A phenylalanine on one of the target's loops is the landmark of this site: in the starting model, side chains from three binder helices gather around its ring. The target is an SRPBCC family protein from Dermacoccus, and the binder is a 90-residue minibinder. Every structure and every shift in binding described here is computed, and none is measured.

Target sequence: MTTNSDALSEGRIRMDASCARVLDVVLDLPAYPQWSKDVARAVVLSRTPSGDVDQAQLTFASGPFKDVVTLAYTVARRADRARVAWQLVEAQHIEAMQGHYDLRADGDATDVAYALHARPGFPLHTALRRKVETQIITAALDALKAQAEAPDLDHGGANATA

Starting binder: SEEEEERAVRSFARRVFRQGSLVPLPNAVFGGGSGPFDAALAKVDPKEDDELLEELIAHLEELVRTGQAPRTARIFLASLRVLRELRRQQ

Modelled complex:
Amino acid sequence: MTTNSDALSEGRIRMDASCARVLDVVLDLPAYPQWSKDVARAVVLSRTPSGDVDQAQLTFASGPFKDVVTLAYTVARRADRARVAWQLVEAQHIEAMQGHYDLRADGDATDVAYALHARPGFPLHTALRRKVETQIITAALDALKAQAEAPDLDHGGANATA
Amino acid sequence: SEEEEERAVRSFARRVFRQGSLVPLPNAVFGGGSGPFDAALAKVDPKEDDELLEELIAHLEELVRTGQAPRTARIFLASLRVLRELRRQQ
């Protein structure tokens, strides 16, 4: 009855990186702490028989905020497209968290859509929540673009000279 | 402890202030999805960012006034207020 007010907020961006590269960055959850200050830890808990992430645990820690969340993932691939979807299994404070990346190859580049719904464990009217979601989506897409377009081929900078 | 929390609130708000966008604050509270969320890379319209800051503060103050603000919401409000204070000093 109020579920249609929970439609996902969405943003789109074009990345000058291959779909395979973008997908690799999105799925490399253990590398997230290396380039996201808000993710202190990310661990793949289980994988599907095909080897894709099934469940993962992320520790968000920024300033006075900490939440250990478990997310369930669904990964689907087609010839020139991929979708990575996730939803909350469990968290300490966050009430709902779900979203997906849709990747579509466009030559050597990728069109990326990111959709998000997030409820922080306290009431927030829809218009304000969507404004917050839009800002988060824009920042996430910009960060993913920067990471995917970076020429850094070492795995997370442990041996990088930078 | 409450003293450690206050220091963490101020330290985080100062970091957010230097980044030029409030987005790291709601990102920390909302969980921002499973993706990378380094808001230092975000493009920001300063006027829209300030408007969202004031809207969030007003909303959270109403939650406090009506007894609907759990601890996370109160810490979020405290952090946003420090950020606003820092912006007013510039």

That phenylalanine is target F122, surrounded by binder V29, L60, L63, P70, A73 and F76. Binder helices 1, 2 and 4 also cover a second target loop at P64 and F65, while helix 3 runs along target L128, K131 and V132. The binder loop after helix 2 reaches toward target strand residues W86 and Y114. Each mutant is compared with the parent sequence, meaning the best design so far.

N27I+F76M is predicted to bind about as well as the starting binder. In helix 2, I27 replaces a hydrogen bond to target D38 with packing against target D38 and I136. In helix 4, M76 keeps target F65 but loses F122. The gains and losses may cancel, and neither change is kept.

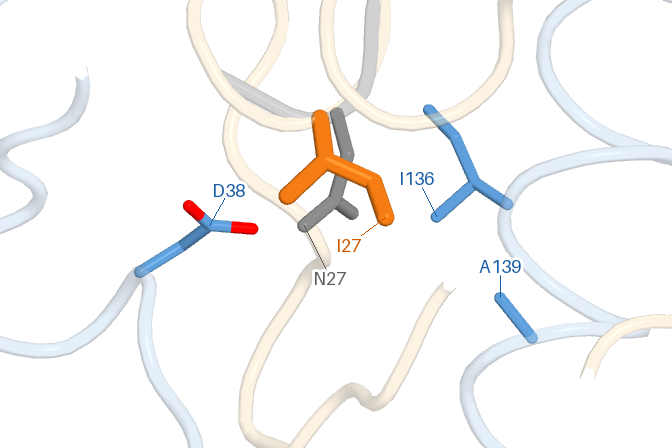
Binder change N27I near target D38, I136 and A139, with the old side chain gray, the new one orange and target residues blue. These views use one predicted model apiece and draw its polar contacts as dashes; the text follows the consensus of the predictions, so the two can differ.

A28P+L52E is predicted to bind far more weakly. In the parent sequence, A28 in helix 2 rests on target F65, and L52 in helix 3 on target Q135. The mutant cannot be placed reliably, so any explanation is inference: proline could distort helix 2, and glutamate puts a charge where leucine provides packing.

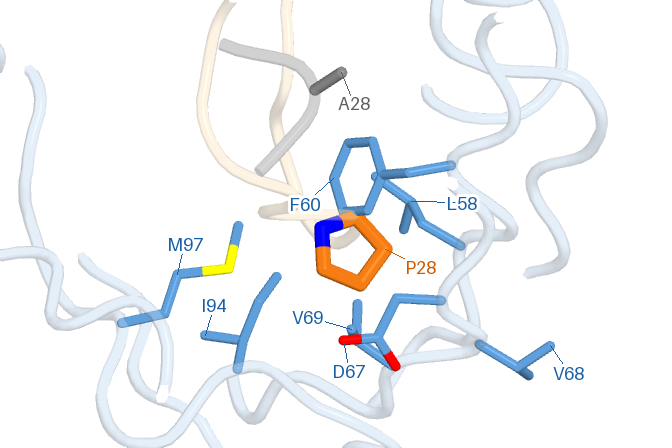
Binder A28P overlaid on the parent pose, near target F60, I94 and M97.

With Q19D+H59K, predicted affinity decreases sharply. Binder Q19 in helix 1 only grazes target K37, whereas H59 in helix 3 hydrogen-bonds to the backbone of target P123 and lies against L124, H125 and L128. That makes losing the histidine the likelier cause, but the changes are not separated and the mutant has no dependable model.

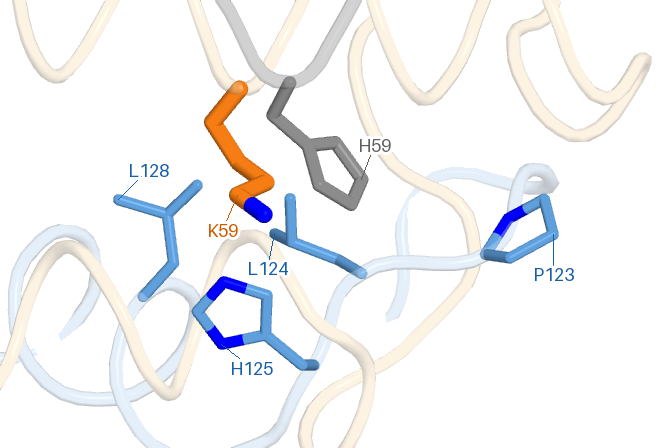
Binder H59K overlaid on the parent pose, beside target P123, L124, H125 and L128.

A28V+L52Y is predicted to be severely damaging. Both changes enlarge side chains that already touch the target, at F65 and Q135 respectively, and no clear binding arrangement emerges. Crowding is plausible, especially where a branched valine replaces a helical alanine, though either change could be responsible.

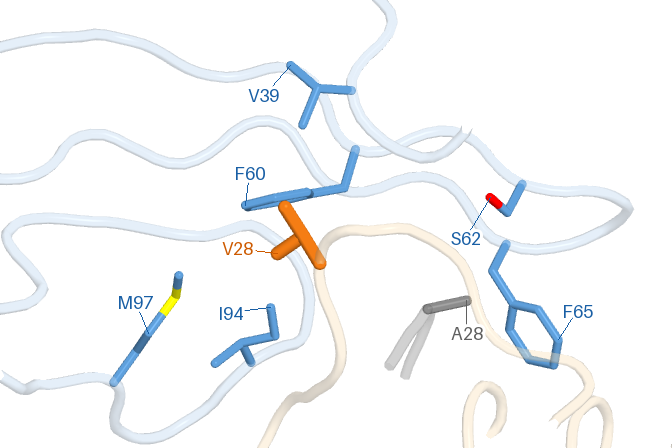
Binder A28V overlaid on the parent pose, among target F60, S62, F65 and I94.

L56F+F76M is predicted to be tolerated, with no real gain. In binder helix 3, F56 covers target L128 and V132 just as leucine does, suggesting that this hydrophobic patch has room for a ring. Binder M76 again keeps target F65 and gives up F122. The parent sequence stays.

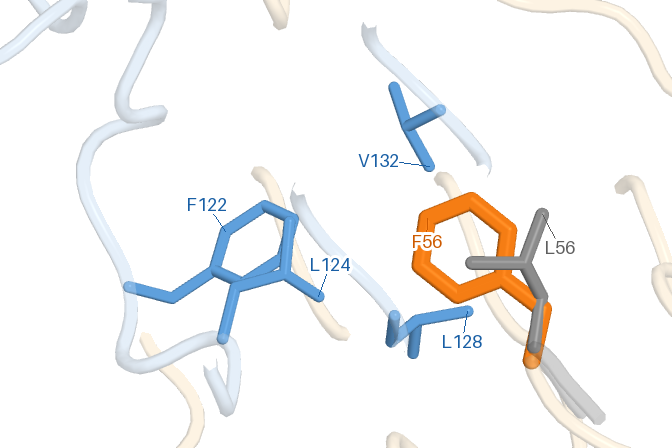
Binder L56F with target F122, L124, L128 and V132.

G35F+L63A leaves predicted affinity essentially unchanged. Binder loop residue G35 hardly reaches target Y32 and Y101, while F35 packs against both. Meanwhile, trimming L63 in helix 3 removes its contacts with target F122 and P123. There appears to be space for a side chain at position 35, though any benefit could be masked by the loss at 63.

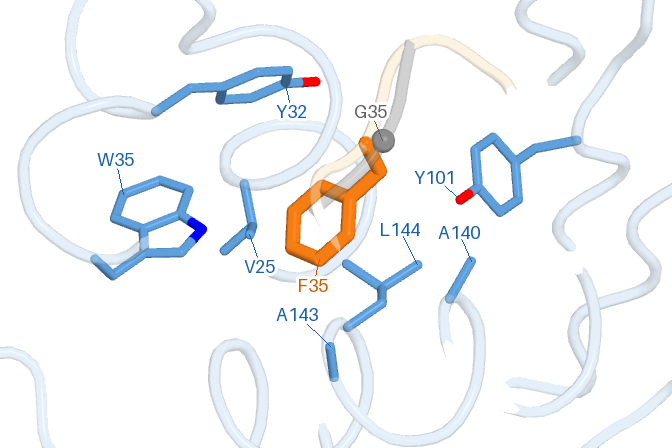
Binder G35F near target Y32, W35 and Y101.

A28Y+G33I is predicted to bind much worse. Binder Y28 extends beyond target F65 to F60, D67 and I94. Binder I33 meets target Y32, whereas the glycine lies near the strands carrying W86 and Y114. The whole binder shifts: its V29 leaves target F122, and its S34 loses hydrogen bonds to target Y32 and Y73. The added bulk probably does not fit the original arrangement, so the new contacts come at the cost of existing ones.

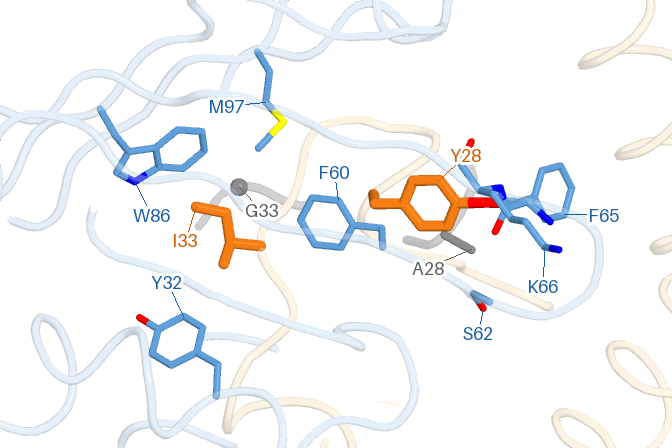
Binder A28Y+G33I with target Y32, F60, F65 and W86.

For P70S+A73E, the prediction is a large decrease in affinity. Binder P70, in the loop before helix 4, and A73, within that helix, both touch target F122 in the parent sequence. The mutant's placement is uncertain, but a hydroxyl and a carboxylate are likely poor substitutes for nonpolar groups around that ring.

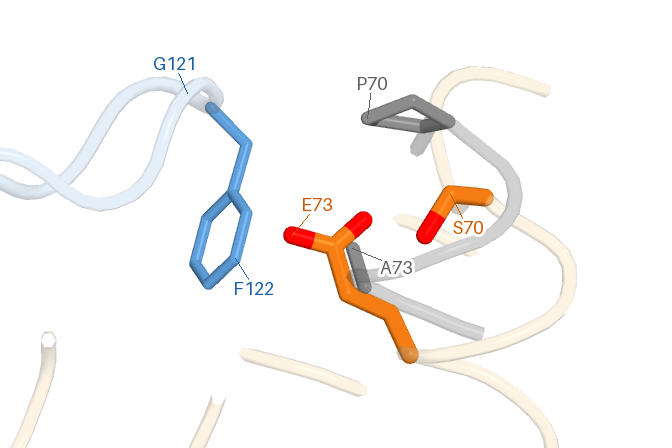
Binder P70S+A73E overlaid on the parent pose, next to target G121 and F122.

V9T+L56R is predicted to bind much more weakly. Binder V9 in helix 1 normally sits on target P64, and L56 on target L128 and V132. There is no trustworthy structure for the mutant. Since phenylalanine is tolerated at 56, arginine's charge is a better suspect than its size, although the polar threonine may contribute.

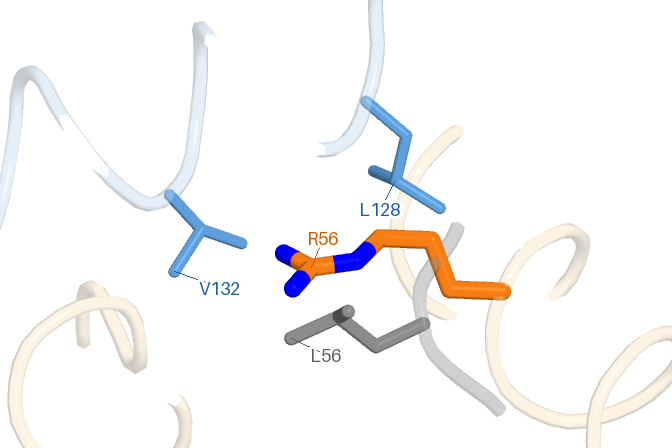
Binder L56R overlaid on the parent pose, facing target L128 and V132.

P26E+I75T lowers predicted affinity steeply. In the parent sequence, P26 in helix 2 contacts target V132, and I75 in helix 4 covers target P64 and F65. The new contacts cannot be read with confidence, but both changes bring polar groups to hydrophobic surfaces, where shedding water would probably be costly.

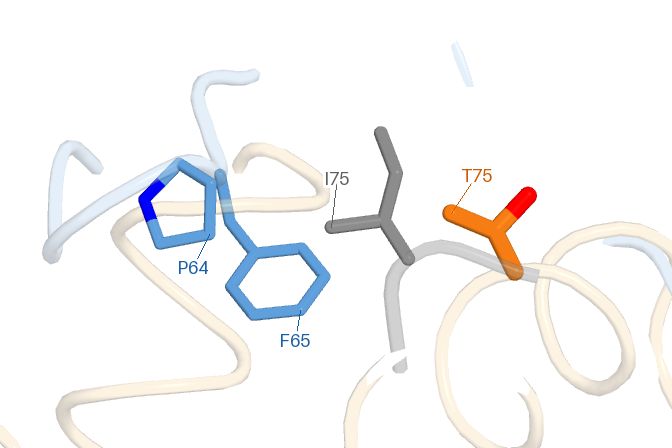
Binder I75T overlaid on the parent pose, by target P64 and F65.

G35Q+D38N is predicted to bind more tightly. Where glycine makes little contact, binder Q35 packs against target W86, Y101 and Y114 and hydrogen-bonds to Y101. Glutamine suits such a spot, since its methylenes can lie against rings while its amide meets a tyrosine hydroxyl. The loop also adjusts: the binder G33 backbone bonds to target W86, and binder S34 exchanges its bonds to target Y32 and Y73 for packing on F60 and L71. Binder residue 38 only skims target W35 and A143 before and after, so Q35 is the likelier contributor, though removing a charge could matter too. Both changes enter the parent sequence.

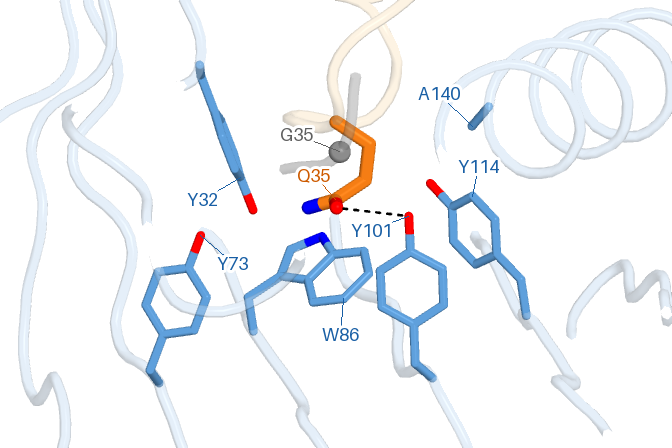
Binder G35Q among target Y32, W86, Y101 and Y114.

P26L+S34A is predicted to be advantageous. Binder L26 retains target V132 and adds Q135, and leucine may also suit helix 2 better than proline. In the loop, A34 keeps only target L71 of the serine's partners F60, L71 and M97, but it removes a hydroxyl from nonpolar surroundings. The binder G33 backbone gains a hydrogen bond to target Y114, and binder L25 meets target F65. Neither change can be credited alone, and both are carried forward.

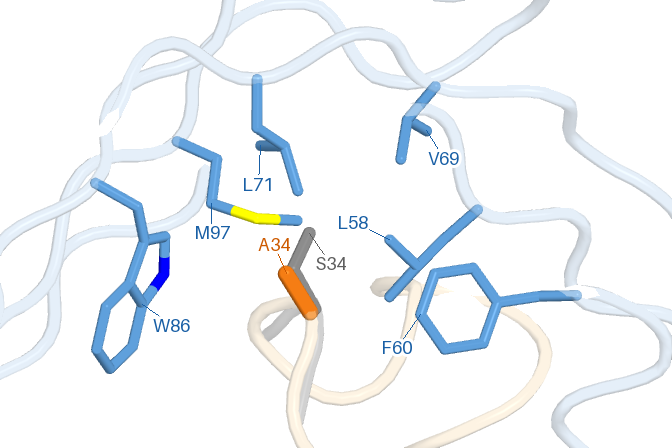
Binder S34A near target F60, L71, W86 and M97.

N27D+A34I is predicted to bind neither better nor worse than this updated parent sequence. Binder residue 27 stays at the fringe of target I136, while I34 reaches beyond target L71 to W86 and M97. However, binder G33 loses its backbone hydrogen bonds to target W86 and Y114, which may offset the extra packing. The changes are left behind.

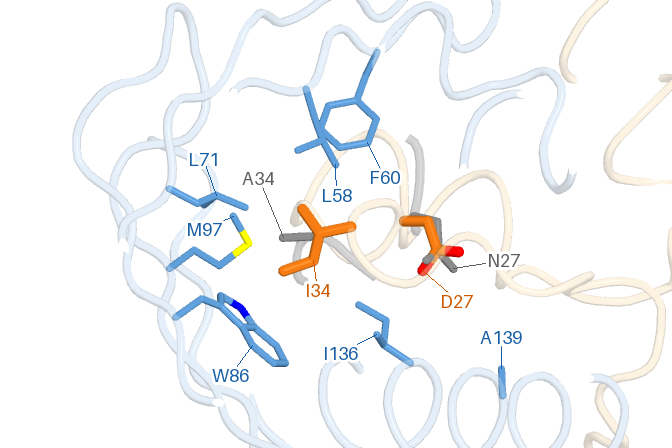
Binder N27D+A34I with target L71, W86, M97 and I136.

With L26A+N27T, predicted affinity decreases. Binder A26 touches target I136 instead of V132 and Q135, T27 remains marginal, and binder R15 loses a hydrogen bond to target S62. Position 27 accepts isoleucine and aspartate in other mutants, so the loss of leucine's packing is the more probable cause.

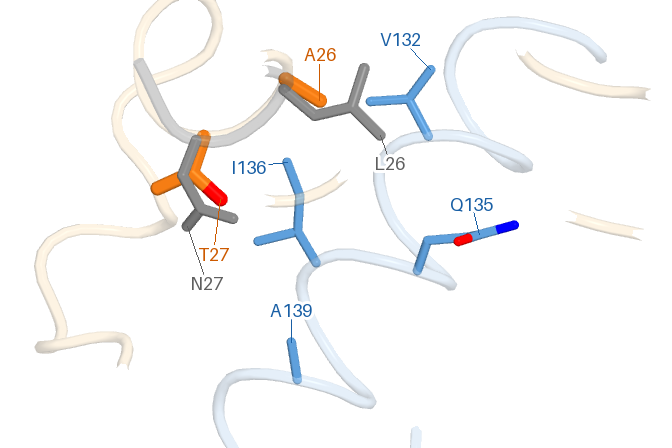
Binder L26A+N27T beside target V132, Q135, I136 and A139.

F30H+T72V makes no appreciable difference to predicted binding. In helix 2, H30 keeps target P120, V132 and I136 and trades L124 for A118, so its flat ring may partly stand in for phenylalanine. In helix 4, V72 packs against target F65 and F122, where threonine makes little contact. That could compensate for the more polar histidine. The parent sequence is retained.

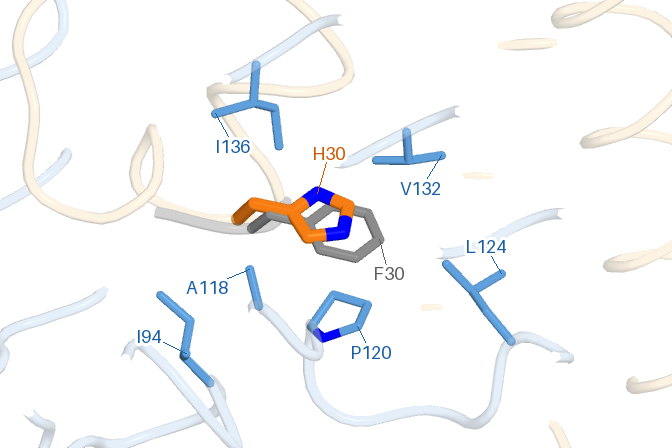
Binder F30H among target A118, P120, L124, V132 and I136.

G31H+H59Q is predicted to be tolerated, without improvement. Binder loop residue H31 turns glycine's glancing contacts with target F60, I94 and M97 into packing and hydrogen-bonds to target D67. Binder Q59 loses the bond to target P123 but bonds to both the backbone and side chain of H125. Glutamine may preserve histidine's polar role in a way that lysine cannot. The contacts do not show why the additions at 31 bring no net gain, and neither change is adopted.

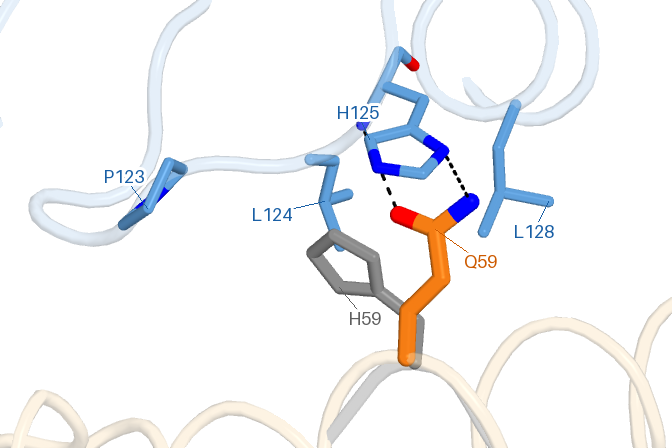
Binder H59Q with target P123, L124, H125 and L128.

The best design overall is the starting binder with P26L+S34A+G35Q+D38N. It is predicted to bind better than the start, and its interface is modelled with confidence.

Final binder: SEEEEERAVRSFARRVFRQGSLVPLLNAVFGGGAQPFNAALAKVDPKEDDELLEELIAHLEELVRTGQAPRTARIFLASLRVLRELRRQQ

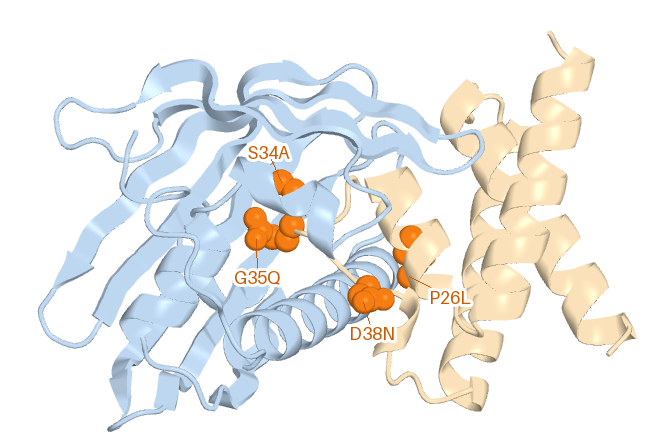
The final complex, with the target pale blue, the binder pale orange and the side chains that differ from the start as orange spheres.

Against this target, the predictions favor nonpolar cover for two loops. Binder A8, V9, F12, L25, A28 and I75 meet target P64 or F65, binder L60, L63, P70 and A73 surround target F122, and binder V29 and F76 bridge the two phenylalanines. Along the target helix carrying L128 and V132, they favor leucine at binder position 26 and leucine or phenylalanine at 56. Histidine or glutamine at binder 59 supplies hydrogen bonds, a ring at 30 lies against target P120 and I136, and binder E55 forms a salt bridge with target K131, although that pair is never varied.

The predicted gains come from pairs of changes in helix 2 and the following loop. The favored binder loop has glutamine at 35 among target W86, Y101 and Y114, a nonpolar residue at 34 against target L71, and glycine at 33 making backbone hydrogen bonds. Binder position 27 appears permissive.

The predictions argue against proline or added bulk at binder 28, bulk at 33, alanine at 26, glutamate or tyrosine at 52, lysine at 59, and charged or polar replacements at 9, 26, 56, 70, 73 and 75. Each of these warnings comes from a double mutant, so the broad pattern is firmer than any single entry: keep charge off the hydrophobic patches, and add side chains where the site has room for them.